# Nanobody design against an AsnC-like protein

The target is an AsnC-like helix-turn-helix protein from Defluviimonas.

Target sequence: MRCVFVQFRCHPGQTYGVADAIYDREVVSELYSTSGEYDLMAKVYVPEDADVGHWLNEKLFDIPGISRTLTTMTFRAF

Starting nanobody, numbered sequentially along the chain: QVKLQQSGGGLVQPGGSLRLSCAASESLDNPIRAGWYRQAPGNQRELVATIRNDGKTDYADSVKGRFTISRDNAKNTVYLQMNNLEPGDTAVYYCNLRIFSGEGALRSYWGQGTQVTVSS

Co-folded model of the target and the binder:
């Protein structure tokens, strides 16, 4: 499993509905409400053999109410 | 840590009514939603009803028009009014809250379960 972080910008008034839908997909280990340009941050484990972009589109990005996403790939720790 | 205490279950005849309660152990500022689930022996746990922080409700088709979810934020309590109960409603009922914690993380809390039995 690869660990990636995904931030979600949501349409006004839809953040809690998006958060609830993300939780129901059962692919996120942690989900946070955040301030700034994005409303939510998720820690996501993606299968090692999957295309990350395609997998996220299938598992998460079809949720209505999302206006923008930012996916941050991780590297080995120092 | 939030604890959920359930009450209000029991044995009832078909056509009867019960009201389930689920009280949180501490004040909750902003749960994103609350819900009731049920699980009959040999079945998977299924969603029965939800209520969002904005008051919007949703129900499983099998309970629409018979069950009503509500909440009292001042009492940190969620209710399920169950009317016209049928034997098929026999299950253990669980309440669930989803809330962003003080650390910002979304947490899911479950009540202990309460038995509802509808016998002919």
């Amino acid at each position: 499993m690869r660990c990636v972080f995904v931030q979600f910008r949501c349409h006004p008034g839809q953040t809690y509905g998006v958060a609830d839908a993300i939780y129901d997909r059962e692919v996120v280990s942690e989900l946070y409400s955040t301030s700034g340009e994005y409303d939510l941050m998720a820690k996501v484990y993606v299968p090692e053999d999957a295309d990350v972009g395609h997998w996220l589109n299938e598992k998460l990005f079809d949720i209505p109410g999302i206006s923008r996403t930012l996916t941050t790939m991780t590297f080995r720790a120092f | 840590q939030v604890k959920l205490q359930q009450s209000g279950g029991g044995l009832v005849q078909p056509g009867g009514s019960l009201r389930l309660s689920c009280a949180a152990s501490e004040s909750l500022d902003n749960p994103i939603r609350a819900g009731w689930y049920r699980q009959a022996p040999g079945n998977q746990r299924e969603l029965v009803a939800t209520i969002r922080n904005d008051g919007k409700t949703d129900y499983a088709d099998s309970v629409k028009g018979r069950f009503t979810i509500s909440r009292d934020n001042a009492k940190n309590t969620v209710y399920l009014q169950m009317n016209n109960l049928e034997p098929g409603d026999t299950a253990v009922y669980y309440c669930n809250l989803r809330i962003f914690s003080g650390e910002g993380a979304l947490r899911s809390y479950w009540g202990q379960g309460t038995q509802v039995t509808v016998s002919s």

Nothing here is measured in a lab: every structure and every outcome is a computed prediction.

## Arginine in place of Ile32

We begin in the binder's CDR1, where arginine in place of Ile32 is expected to reduce affinity sharply. The isoleucine rests against Tyr16, Ala19 and Asp20 on a target helix, while the variant has no reliable binding pose. Even with an aspartate nearby, a long, charged side chain probably fits this partly nonpolar patch poorly.

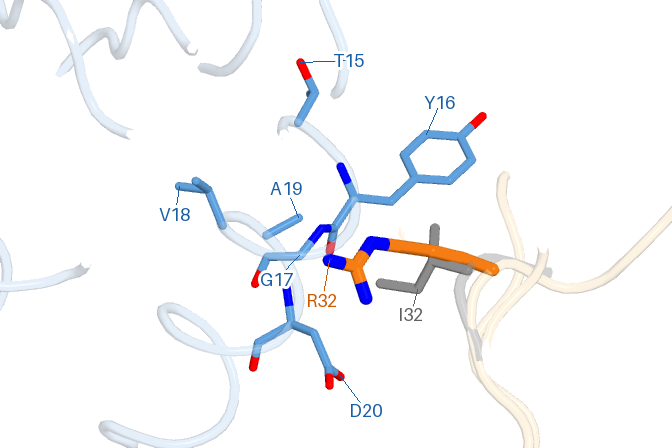
Arginine in place of Ile32, overlaid on the parent pose near target Tyr16, Ala19 and Asp20, with the old side chain gray, the new one orange and target residues blue. Here and below, any dashes link polar atoms that lie close in one sampled model; a bond that most other predictions lack is treated as absent in the text.

## Aspartate in place of Phe100, isoleucine in place of Ser108

Together, these CDR3 changes are computed to be highly unfavorable. Phe100 spans the target's helix and strand, touching Tyr16, Ala19, Tyr32 and Ser33, and Ser108 hydrogen-bonds to target Tyr23. The variant cannot be placed with confidence. Burying a charge where a ring sat is a plausible cause, but we cannot separate the two changes.

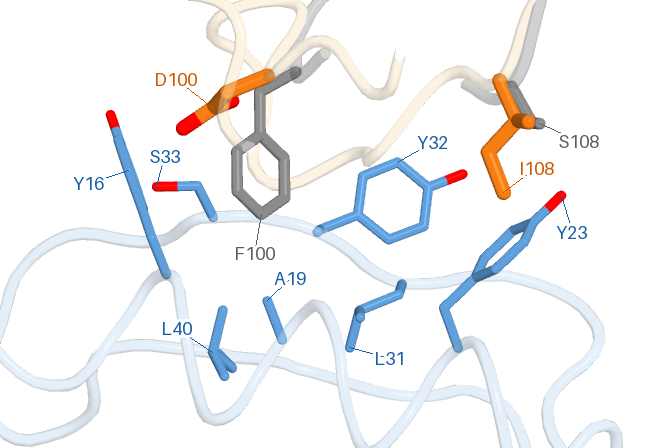
Binder Asp100 and Ile108, overlaid on the parent pose near target Tyr16, Tyr23 and Tyr32.

## Prolines in place of Gly104 and Leu106

A large loss of affinity is expected from this pair. Binder Gly104 and Leu106 form backbone-to-backbone hydrogen bonds with target Ser33 and Leu31, respectively, along a strand. With the prolines, no dependable pose emerges. Proline lacks an amide hydrogen and restricts the backbone, so either change could spoil that pairing.

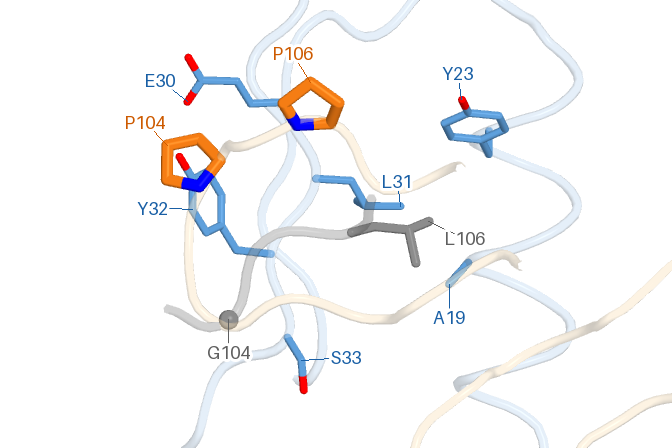
Binder Pro104 and Pro106, overlaid on the parent pose beside target Leu31 and Ser33.

## Isoleucine in place of Ala105

This CDR3 change is expected to enhance affinity. Alanine touches only the target's Tyr32, whereas isoleucine also reaches Glu30. It probably covers more of the strand, and its branched shape suits an extended backbone. This variant becomes the parent sequence, the one we now build on and compare against.

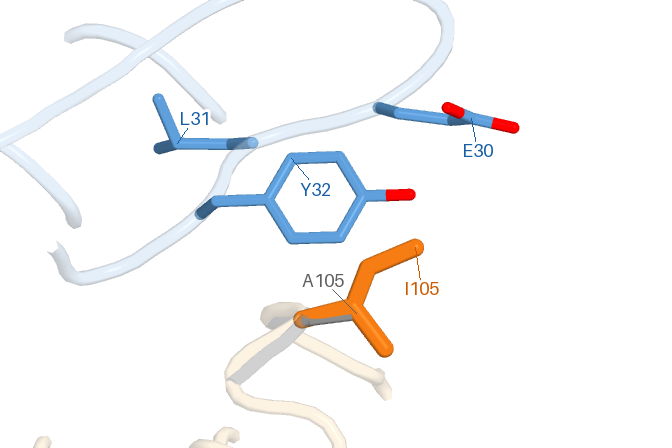
Isoleucine in place of Ala105, beside target Glu30 and Tyr32.

## Glycine in place of Asn30, tyrosine in place of Asn53

The combination is computed to be favorable. In CDR2, tyrosine keeps the asparagine's contact with target Tyr16 and adds Gly17, where the absence of a side chain leaves room for a ring. Binder Leu106 also gains target Ala19. Binder position 30 makes no lasting contact either way, though glycine could alter the shape of CDR1, so the credit stays with the pair. We keep both.

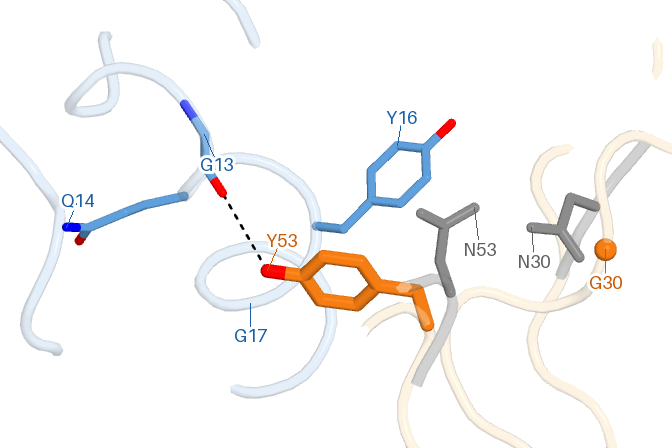
Binder Gly30 and Tyr53, with target Tyr16 and Gly17.

## Glutamine in place of Leu106

Here affinity is expected to fall steeply. The binder's leucine sits among target Ala19, Tyr23 and Leu31, and with glutamine the pose becomes uncertain. Glutamine could still make the backbone hydrogen bond, so the likelier problem is a polar amide in a hydrophobic pocket.

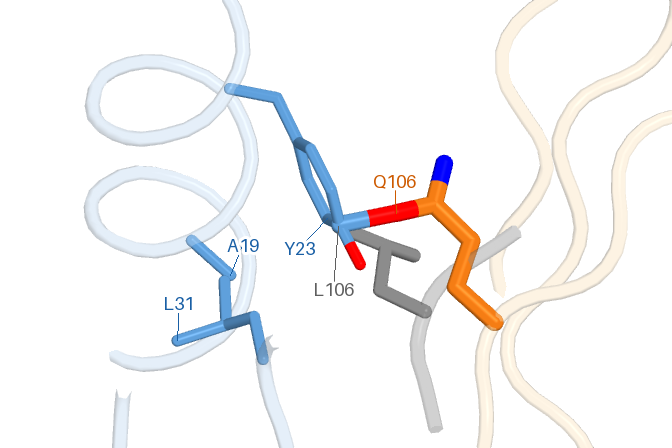
Glutamine in place of Leu106, with target Ala19, Tyr23 and Leu31.

## Glutamine in place of Ile32, tryptophan in place of Tyr53

This variant is computed to be strongly unfavorable. Glutamine hydrogen-bonds to the backbone of target Tyr16 but gives up isoleucine's contacts with Ala19 and Asp20. Tryptophan keeps target Tyr16 and Gly17 and extends to Asp20. The new contacts may not repay the lost nonpolar packing, although either change could be responsible.

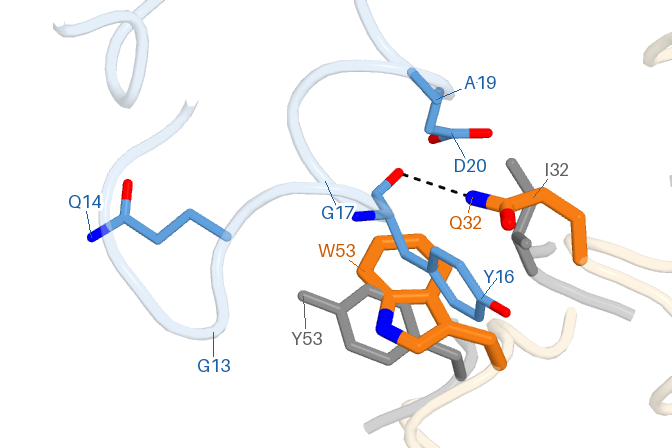
Binder Gln32 and Trp53, near target Tyr16, Gly17, Ala19 and Asp20.

## Phenylalanine in place of Ile105

Phenylalanine is expected to reduce affinity. It touches the same target residues, Glu30 and Tyr32, but binder Gly104 loses its backbone bond to target Ser33. Hydrogen bonds appear elsewhere, from binder Asp29 to target Tyr16 and from binder Ser108 to target Tyr23. Perhaps the ring is bulky enough to disturb the strand pairing, at a cost those bonds do not cover.

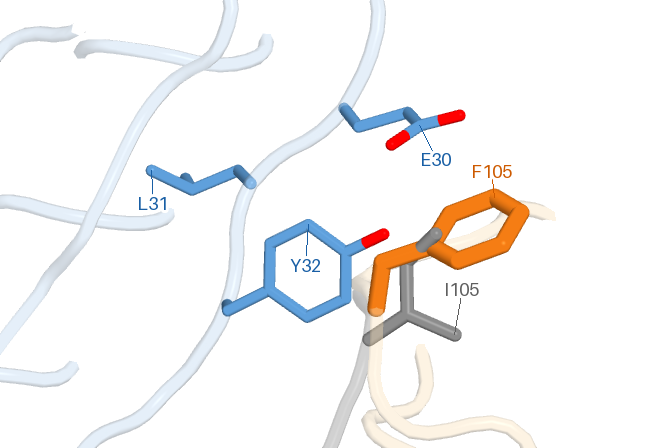
Phenylalanine in place of Ile105, beside target Glu30 and Tyr32.

## Tyrosine in place of Phe100, isoleucine in place of Leu106

These two conservative changes are computed to be very unfavorable. Both original side chains pack between the target's helix and strand, sharing Ala19, and the variant finds no convincing pose. An added hydroxyl or a shifted branch point may be too much for a snug site; we cannot tell which.

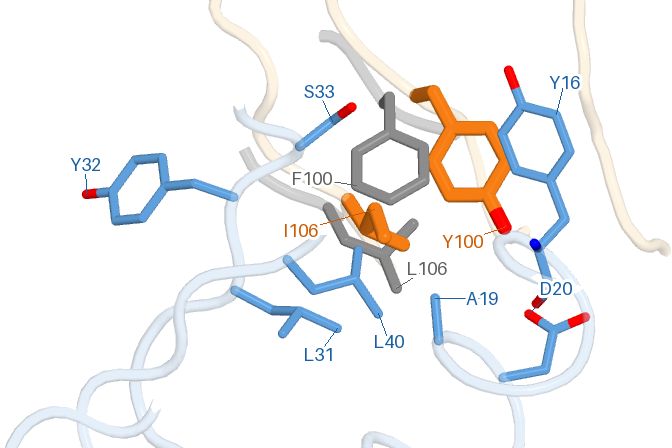
Binder Tyr100 and Ile106, with target Tyr16, Ala19, Leu31 and Tyr32.

## Phenylalanine in place of Leu106

This change is expected to reduce affinity substantially. The ring keeps all of leucine's contacts and adds target Asp20. However, binder Ile32 loses target Ala19 and Asp20, and binder Tyr53 loses target Gly17. The larger side chain seems to push the other loops off the helix, suggesting that size matters here as well as hydrophobicity.

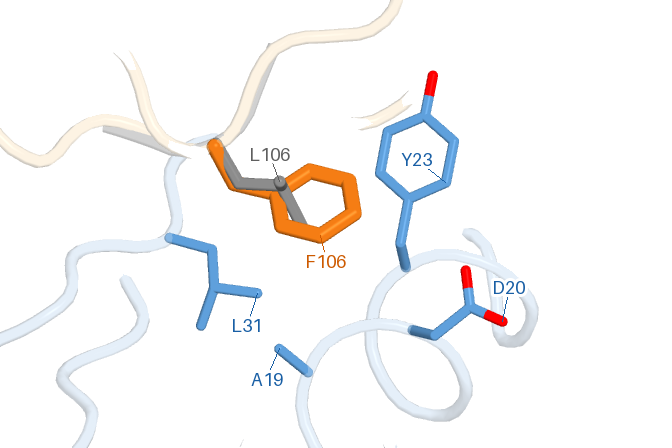
Phenylalanine in place of Leu106, among target Ala19, Asp20, Tyr23 and Leu31.

## Valine in place of Ile32

Valine is computed to be about neutral. One carbon smaller, it still meets target Tyr16 and Asp20 but no longer reaches Ala19. That contact appears dispensable when the side chain remains compact and nonpolar. The parent sequence keeps isoleucine.

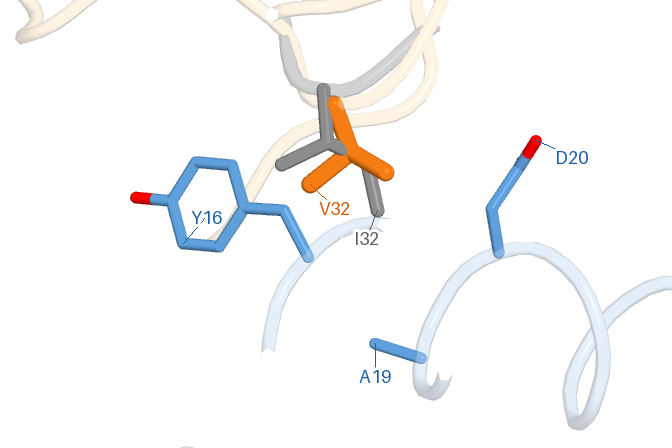
Valine in place of Ile32, near target Tyr16, Ala19 and Asp20.

## Leucine in place of Ser108

Affinity is expected to stay much the same. In the current parent sequence, serine lies against target Tyr23 without a steady hydrogen bond, and leucine makes the same contact. Extra nonpolar bulk apparently adds little, so serine stays.

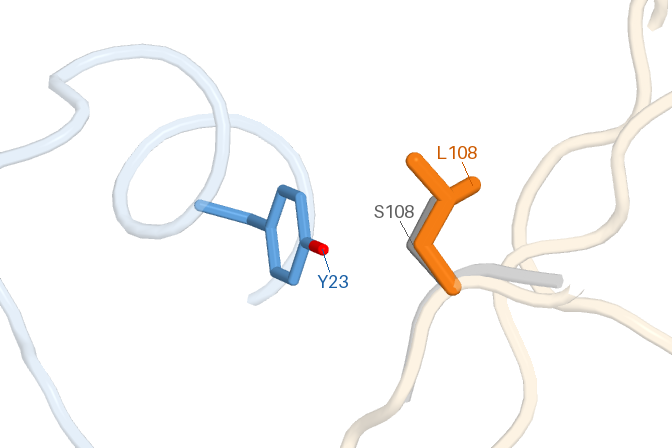
Leucine in place of Ser108, beside target Tyr23.

## Serine in place of Arg52, tyrosine in place of Arg98

Replacing both arginines is computed to be severely unfavorable. Arg52, in CDR2, only grazes target Gly17. Arg98, in CDR3, forms salt bridges with target Asp20 and Asp24, hydrogen-bonds to the Asp20 backbone and leans on Tyr23. The variant has no trustworthy pose. Losing those salt bridges is the likelier explanation, though neither change is tested alone.

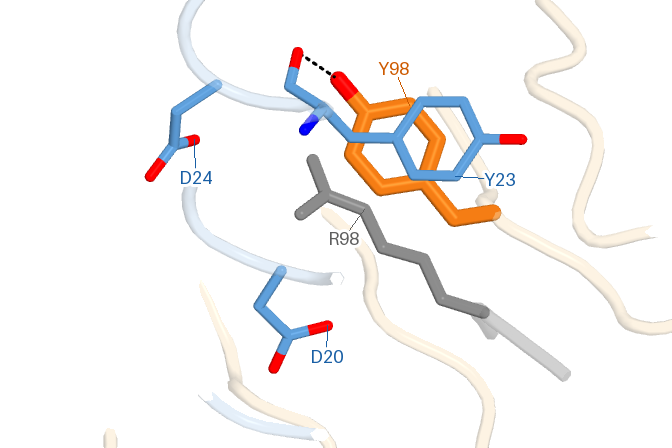
Tyrosine in place of Arg98, near target Asp20, Tyr23 and Asp24.

## Arginine in place of Leu106

With arginine here, expected affinity drops dramatically. Leucine's fit against target Ala19, Tyr23 and Leu31 gives way to an unresolved pose. Like the other replacements at this position, it suggests a pocket that is particular about both shape and nonpolar character.

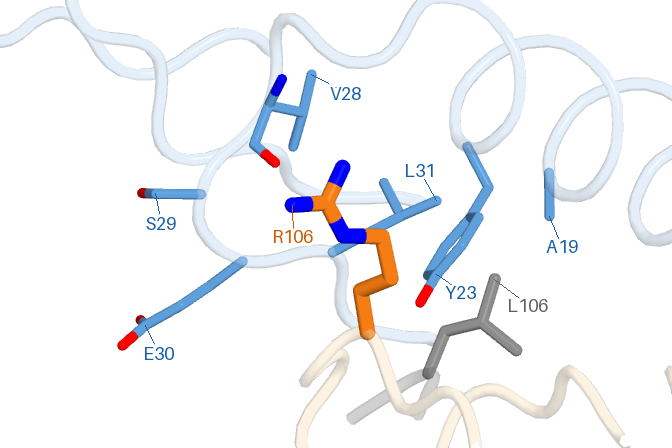
Arginine in place of Leu106, overlaid on the parent pose near target Ala19, Tyr23 and Leu31.

## Leucine in place of Pro31

This CDR1 change is computed to be favorable. Proline makes no lasting contact, and leucine merely brushes target Tyr16. Meanwhile, binder Ile32 loses target Ala19, and binder Arg33 packs less against target Asp20. The contacts do not explain the gain; removing proline may let the loop relax. Leucine joins the parent sequence.

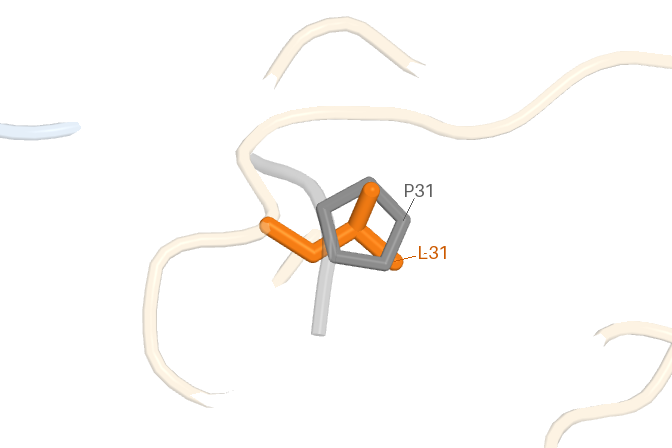
Leucine in place of the binder's Pro31, with no target residue close enough to draw.

## Glutamate in place of Lys56, aspartate in place of Gly102

Together, these changes in CDR2 and CDR3 are expected to enhance affinity. Neither position holds a steady target contact before or after, but binder Phe100 now reaches target Leu40. A subtle loop adjustment is possible, though the cause, and each change's share, remain unclear. Both are retained.

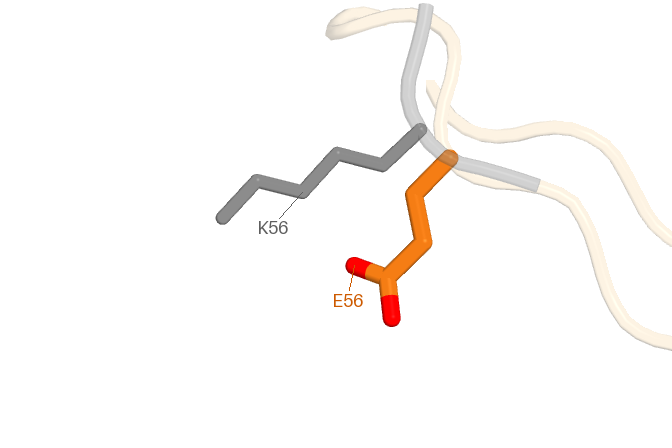
Glutamate in place of the binder's Lys56, with no target residue close enough to draw.

## The final sequence

That last variant is the best overall, with a confidently modelled interface and a predicted affinity far above that of the start. It carries Gly30, Leu31, Tyr53, Glu56, Asp102 and Ile105.

Final nanobody: QVKLQQSGGGLVQPGGSLRLSCAASESLDGLIRAGWYRQAPGNQRELVATIRYDGETDYADSVKGRFTISRDNAKNTVYLQMNNLEPGDTAVYYCNLRIFSDEGILRSYWGQGTQVTVSS

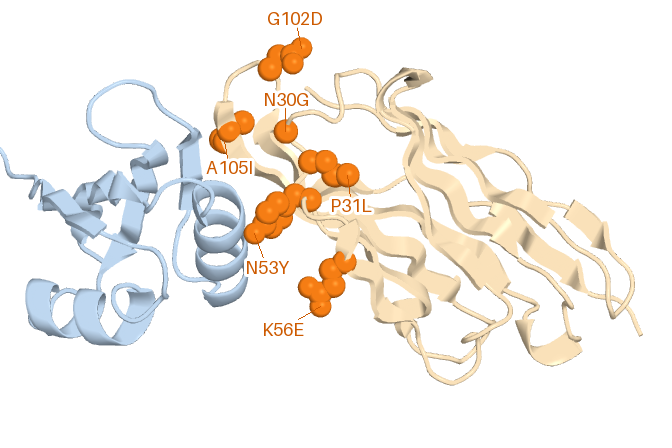
The whole final complex, with the target pale blue, the binder pale orange and the changed side chains as orange spheres.

## What this target wants

The predictions favor a binder that grips the target's helix and strand together. Along the strand, they favor backbone pairing from binder Gly104 and Leu106, with isoleucine at 105 rather than alanine or phenylalanine. Between strand and helix, they favor Phe100 and especially Leu106, where polar, charged and aromatic replacements each fare badly.

On the helix, the favored binder offers a compact nonpolar residue at 32, Tyr53 over target Tyr16 and Gly17, and Arg33 and Arg98 facing target Asp20 and Asp24. Binder position 108 accepts serine or leucine. The support for Tyr53, Arg98, Phe100 and Gly104 comes from contacts and paired changes, and that for Arg33 from contacts alone.

The predictions argue against prolines in the paired backbone, charge in the nonpolar patches, and rings that add a contact while displacing their neighbors.